# Antibody substitutions against a Bacteroidales disulfide protein

Target, putative redox-active disulfide protein 2 from Bacteroidales: MNIMVIGAGCSACSLLYNNTVMAAQELGIDTEIVFEHDISKGLAYEVLQLPALIINDKVAAYGKDLSVDKVKKILEEYV

Starting antibody Fv, with VH and VL each numbered sequentially: VH: EVQLQQSGAELVKPGASVKLSCTASGFTSTNALFHWVKQRPEQGLEWIGRIYLYDGKTKYDPKFQGKATITADTSSNSAYLQLSSLTSEDTAVYYCSRNDLIDPNWYWGQGTLVTVSA VL: DIQMTQSPSSLSASLGGKVTITCKASQDIINFLAWYQHKPGKGPRLLIHYTDSLQPGIPSRFSGSGSGRDYSFSISNLEPEDIATYYCLQEYGILTFGGGTKLEIK

Here is the predicted structure of the unmutated complex.
Amino acid sequence: MNIMVIGAGCSACSLLYNNTVMAAQELGIDTEIVFEHDISKGLAYEVLQLPALIINDKVAAYGKDLSVDKVKKILEEYV
Amino acid sequence: EVQLQQSGAELVKPGASVKLSCTASGFTSTNALFHWVKQRPEQGLEWIGRIYLYDGKTKYDPKFQGKATITADTSSNSAYLQLSSLTSEDTAVYYCSRNDLIDPNWYWGQGTLVTVSA
Amino acid sequence: DIQMTQSPSSLSASLGGKVTITCKASQDIINFLAWYQHKPGKGPRLLIHYTDSLQPGIPSRFSGSGSGRDYSFSISNLEPEDIATYYCLQEYGILTFGGGTKLEIK
């Protein structure tokens, strides 16, 4: 499992990253969460908006309203 | 308030080409996508494709490969749709849409009617 | 390609009533589903993004739900301004609209 958050360093982007780290910790996932700041990488994944949560090289969610609990439910689909 | 201005209605002959434009104003960012959508008379909406304004990369629904060409001009915050080898099946209203990568809002133009008539 | 099956194709309902429209995707789209309102002579209007996220300025009588392949859209307390055609749009792959639902209010 690889997990990445792509964002431009905005507050919503940092929040998604922090919530993803917390969600992974609560699930016992010890994979490093990559925080990617190069938005051109988002273009390679064909994202429609940022910040984006990428799991196993595919867009899993966009982060405007993703709480720790919502991210946990998403990550549970991959464990 | 942001605005998308689409070019005016077109009356064209079969076999010709047409180029439609969509210009965005009131936006502060150029990290955006433009989309084009087709609606035939009394039919639903069909997504044609999109372009990233920043680097000009496109993606199309396979049904429109070879029919539609989407281009953009970053300096004018504009996108263009060229339709080639026009037939009566191309008679439709064409909508542009713009969303910024960072802002979740999607904005839509008023539509451009293209009529293909012999 | 991801196909969207939208039901029903048309509805008739009373003022103040409630309607529900469904969309089924040909594969899991992981909540990447939007709902649009479209009135003749105007551009489409985004109502709901990412299954259940209401856009700014959209009344709470509009709602969305679903997961996986199965998604629903509801309008409660129907008003005359709700006469329109409604579309789902999947945003997981190449963007695909549902077939649309014409809503009439009698």

All structures and binding effects described here were computed, and none was measured.

## Design 1

VH R50P in CDR-H2 was paired with VL E91D in CDR-L3. The parent sequence, initially the starting Fv, had no reliable pose from which to read contacts. Predicted binding was reduced. The variant also lacked a dependable pose, leaving the cause unclear.

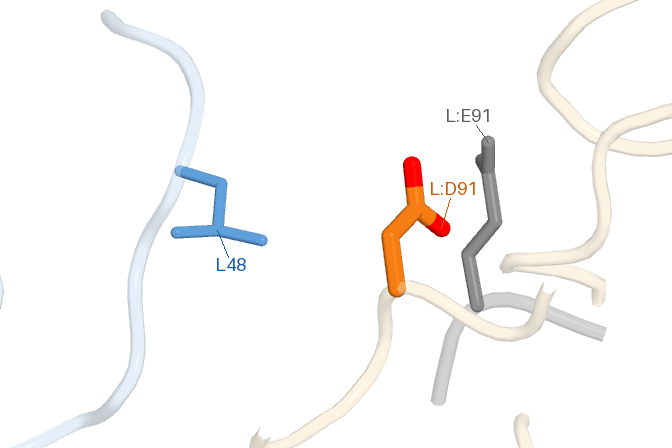
VL E91D is shown near target L48, with the old side chain gray, the new one orange and target residues blue. In every panel, a dashed line is a polar contact in that particular model; the text follows the consensus of the predictions, so the two can differ.

## Design 2

VL F32M, S53D and L95V changed one residue in each VL CDR, none with established contacts. The design was inferior by the score. Its placement remained uncertain, so no single substitution could be blamed.

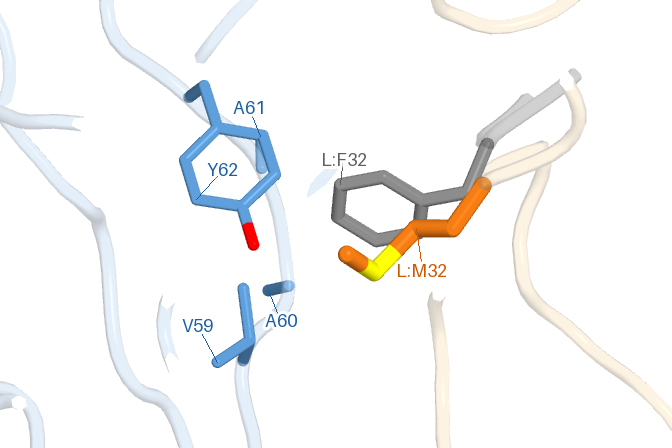
VL F32M is shown with target V59, A60, A61 and Y62.

## Design 3

VH H35E added an acid to CDR-H1, and VH L101M put a more flexible side chain in CDR-H3. Neither original residue had known partners. The pair was predicted to weaken binding, again without a pose firm enough to explain why.

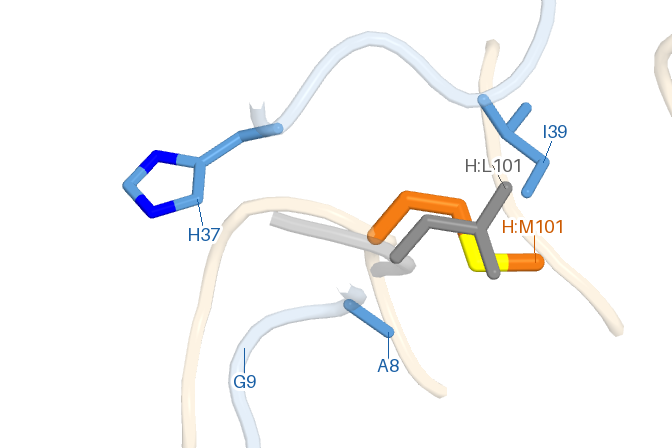
VH L101M is shown with target A8, G9, H37 and I39, with the old binder overlaid on the new pose.

## Design 4

VH Y52W enlarged a CDR-H2 ring, while VH L101I moved a side-chain branch closer to the backbone. The parent's contacts at both sites were unknown. Predicted binding fell despite the conservative chemistry, and the docking stayed unresolved.

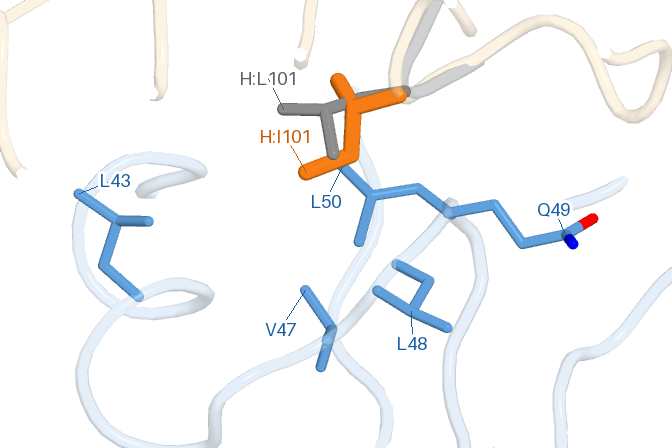
VH L101I is shown with target L43, V47, L48, Q49 and L50.

## Design 5

VH Y52H, VL F32M and the framework substitution VL H49S shrank or removed three rings with no defined contacts. Together they were predicted to impair binding. No trustworthy pose emerged to suggest a reason.

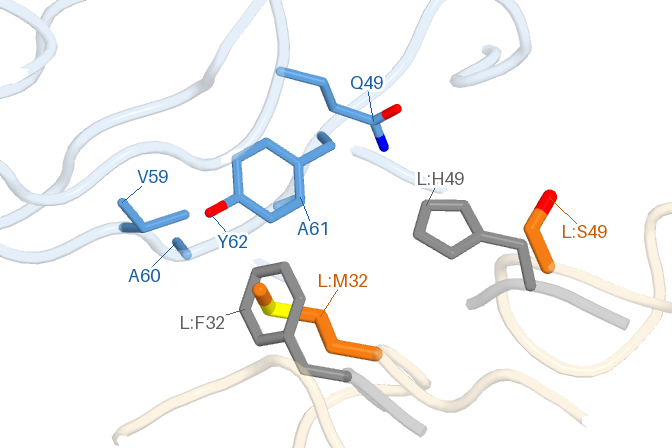
VL F32M and H49S are shown with target Q49 and V59 through Y62.

## Design 6

VH N31Y brought an aromatic ring into CDR-H1, and VL E91Q removed a negative charge. Neither old residue had assignable contacts. Predicted binding was improved, and this design became the parent sequence.

A credible pose appeared, with VH Y31 against target helix residue I39 and VL Q91 against target loop residue L48. A ring can cover exposed hydrocarbon, and a neutral amide costs less to bury than a carboxylate. Either effect, or both, may have helped.

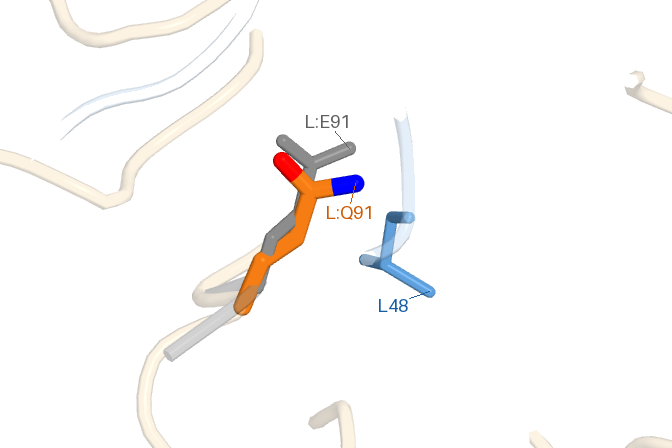
VL E91Q is shown with target L48.

## Design 7

VH Y31F removed the hydroxyl from the ring resting on target I39. VL I30R replaced a CDR-L1 residue that only grazed target A60. Predicted binding was essentially unchanged, and the parent was kept.

VH F31 packed against target I39 and S40. VL R30 formed a salt bridge with target E77, and both hydrogen-bonded to and packed against target Y78. VL Y92 also engaged target K58. The new polar contacts may only have repaid the cost of displacing water.

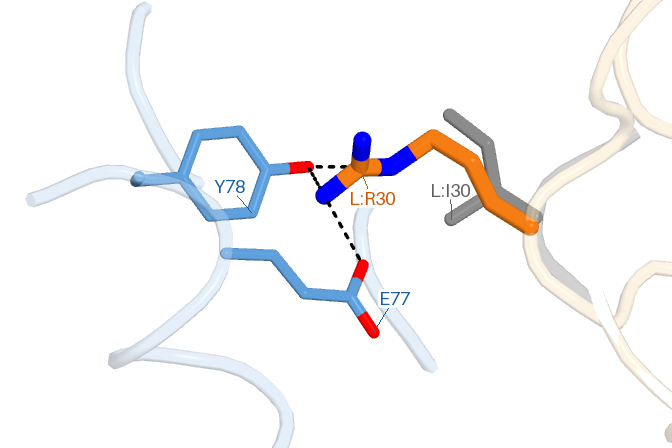
VL I30R is shown with target E77 and Y78.

## Design 8

VH Y31N and VL Q91D replaced the residues lying against target I39 and L48, respectively. The modelled interface deteriorated sharply, and the pose became unreliable. Losing the ring while returning an acid to a hydrophobic neighborhood plausibly undid the gain of design 6.

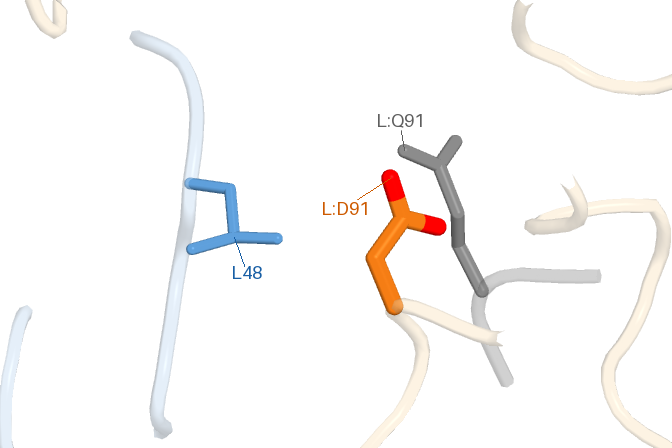
VL Q91D is shown with target L48.

## Design 9

VH L101A shortened a leucine that packed along target V47 through L50 and shared a backbone hydrogen bond with L50. VL Y50D replaced a CDR-L2 ring lying on target A61. Predicted binding was greatly reduced, with no dependable pose remaining. Stripping nonpolar surface from two contact sites was the likely cause.

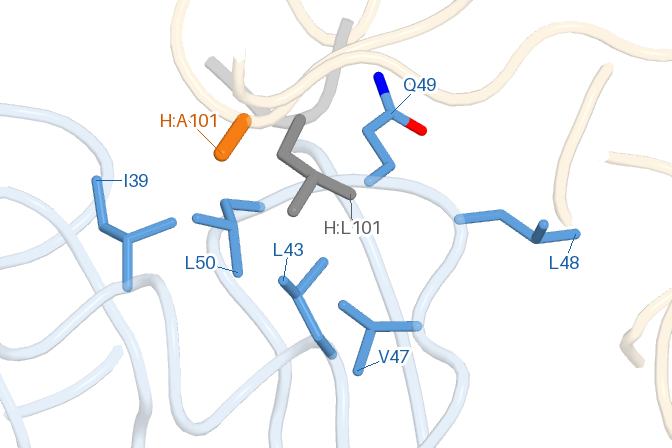
VH L101A is shown with target I39, L43 and V47 through L50, with the variant overlaid on the earlier pose.

## Design 10

VH L101K put a charge on the residue covering target V47 through L50. It came with VH P104F and VL L95N, whose original residues brushed target Q49 and L48, respectively. The design was far inferior by the score and lost its defined pose. Lysine probably suited the hydrophobic patch poorly, although the other substitutions may have contributed.

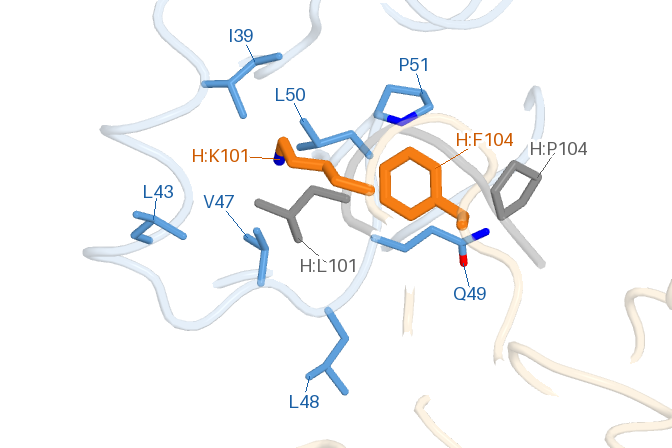
VH L101K and P104F are shown with target I39, L43 and V47 through P51, with the variant overlaid on the earlier pose.

## Design 11

VL I30R was tested alone, replacing the isoleucine at the edge of target A60. Predicted binding stayed about the same. The arginine again engaged target E77 and Y78, and VL Y92 packed against target K58, without net benefit. The similar result in design 7 suggested that the VH Y31 hydroxyl mattered little.

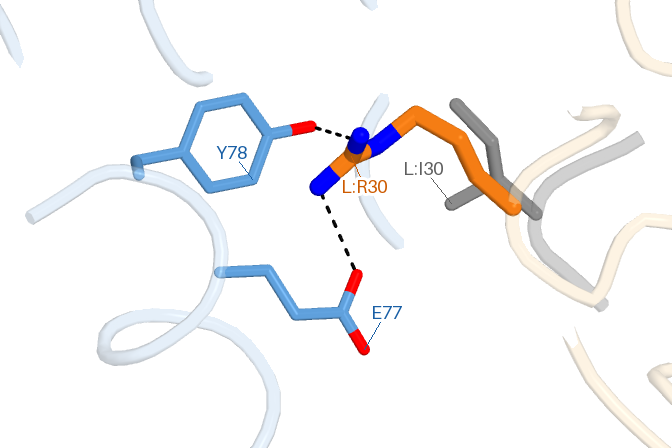
VL I30R is shown with target E77 and Y78.

## Design 12

VH Y31R replaced the ring on target I39, and VL H49R replaced a histidine hydrogen-bonded to target Q49. The modelled interface deteriorated, and the Fv could no longer be placed with confidence. Flexible, charged side chains may have been poor partners for these uncharged residues.

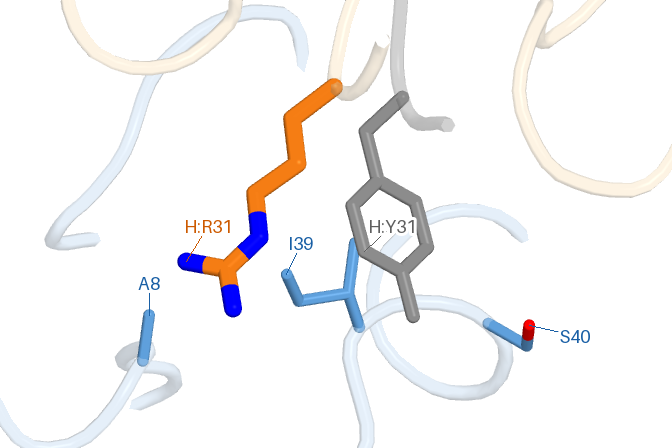
VH Y31R is shown with target A8, I39 and S40.

## Design 13

VH Y52R replaced a tyrosine that packed on target L43 and hydrogen-bonded to the backbone of target V47. VL H49Y changed the partner of target Q49. The design was superior by the score and became the parent sequence.

VH R52 kept the packing on target L43, hydrogen-bonded to its backbone and formed a salt bridge with target E46. VL Y49 lay against target Q49 and Y62. Elsewhere, VH Y31 reached target S40 and VL Q91 hydrogen-bonded to target Y62, while VL F32 left target A61. Charge pairing and broader ring packing could both have contributed.

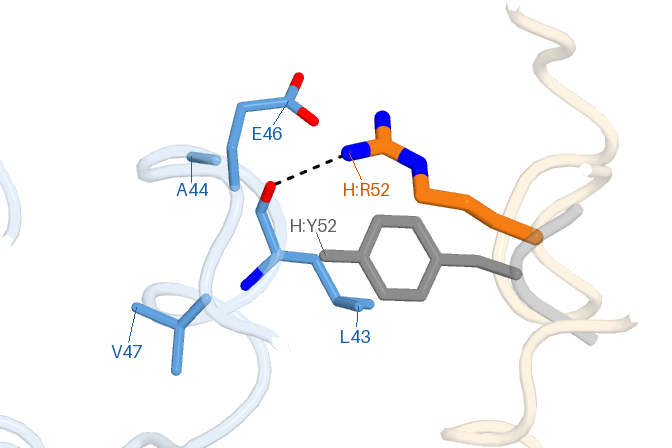
VH Y52R is shown with target L43, A44, E46 and V47.

## Design 14

VH I102R, P104N and N105G reworked CDR-H3. VH I102 and P104 had lightly touched target I39 and Q49, respectively, while N105 had no persistent partner. The combination was predicted to weaken binding severely, and the pose became uncertain. A charge beside target I39, or a looser loop, may have been responsible.

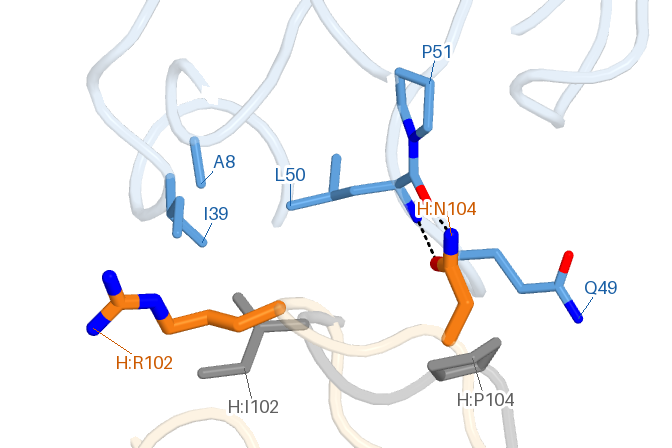
VH P104N and I102R are shown with target A8, I39, Q49, L50 and P51.

## Design 15

VL I30R was applied to the parent from design 13, where the isoleucine still skimmed target A60. Predicted binding was reduced. The arginine engaged target E77 and Y78, and VL F32 regained target A61, but VL Y49 and Q91 both lost contact with target Y62. The outer contacts may have come at the expense of more useful central ones.

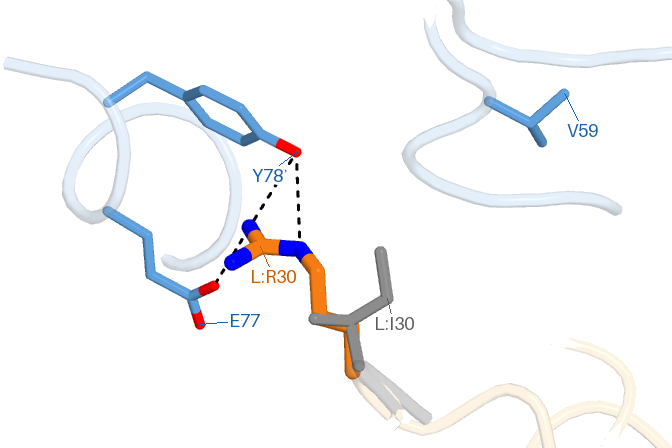
VL I30R is shown with target V59, E77 and Y78.

## Design 16

VH P104N replaced the proline that brushed target Q49. VL Y92W and L95F enlarged two CDR-L3 residues that lacked stable contacts. The modelled interface improved, and all three were carried forward.

VH N104 packed against target Q49 and K64, VL F95 covered target L48, and VL W92 just reached target V59. VH Y31 and I102 gained packing on target L43 and I39, respectively. Fuller coverage of hydrophobic surface probably helped. The result also suggested that VH P104N alone did not explain the loss in design 14.

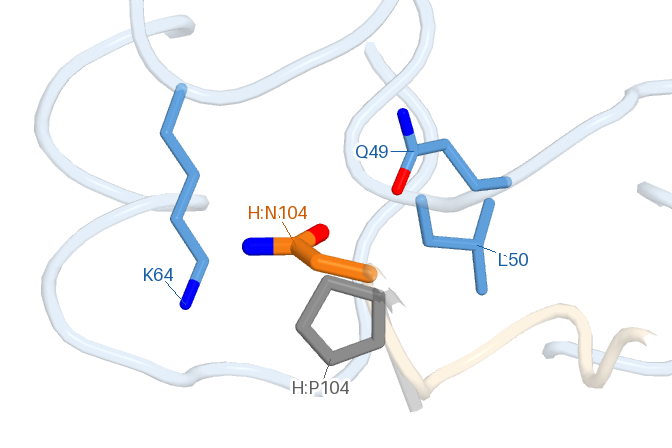
VH P104N is shown with target Q49, L50 and K64.

## Design 17

VL I30R was introduced into the parent from design 16, whose isoleucine had only marginal contact with target A60. The substitution was predicted to strengthen binding greatly and was kept.

Here the arginine merely grazed target E77. VH L33 gained packing on target L43, and VH L101 reached target I39 and G42 while leaving L48. VL Y50 lost a hydrogen bond to the backbone of target A60. The arginine's own contacts did not explain the gain, which may have reflected a slight reseating of the Fv. The same substitution had thus been neutral, harmful and beneficial in the predictions, depending on the parent.

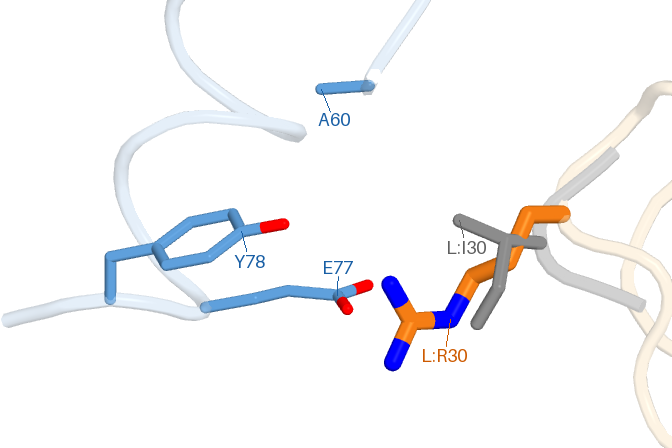
VL I30R is shown with target A60, E77 and Y78.

## The final sequence and what the target favored

Design 17 was the best overall, far superior to the start by the score and with a confidently modelled interface. It carried VH N31Y, Y52R and P104N, and VL I30R, H49Y, E91Q, Y92W and L95F.

Final sequence: VH: EVQLQQSGAELVKPGASVKLSCTASGFTSTYALFHWVKQRPEQGLEWIGRIRLYDGKTKYDPKFQGKATITADTSSNSAYLQLSSLTSEDTAVYYCSRNDLIDNNWYWGQGTLVTVSA VL: DIQMTQSPSSLSASLGGKVTITCKASQDIRNFLAWYQHKPGKGPRLLIYYTDSLQPGIPSRFSGSGSGRDYSFSISNLEPEDIATYYCLQQWGIFTFGGGTKLEIK

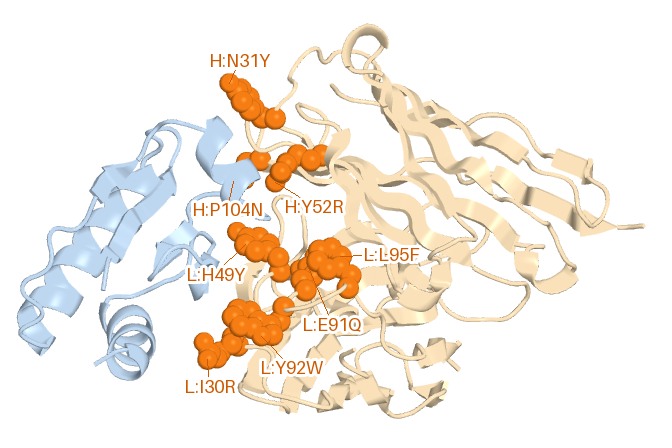
The final complex is shown with the target pale blue, the binder pale orange and side chains that differ from the start as orange spheres.

The predictions favored hydrophobic cover for the target's I39–L43 helix and V47–L50 loop. Leucine at VH 101 bridged both, and every design replacing it scored lower, though always with other substitutions present. An aromatic at VH 31, supported by VH L33, Y54 and I102, covered the helix. Neutral VL Q91 and aromatic VL F95 met target L48, while the rings of VL F32, Y49 and Y50 lined the target's V59–Y62 strand.

Polar groups in the final model had specific partners. VH R50 and K59 paired with target E46, and VL D52 with target K70. VH R52, N99 and N104 hydrogen-bonded to the target backbone at L43, L48 and L50, respectively. Arginine at VL 30 was favored only in the last background, where it formed no salt bridge.

The predictions argued against combinations that shrank the central nonpolar side chains, placed an acid at VL 50 or 91, or put a positive charge at VH 31, 101 or 102. They favored preserving the central packing over adding charge pairs at the rim.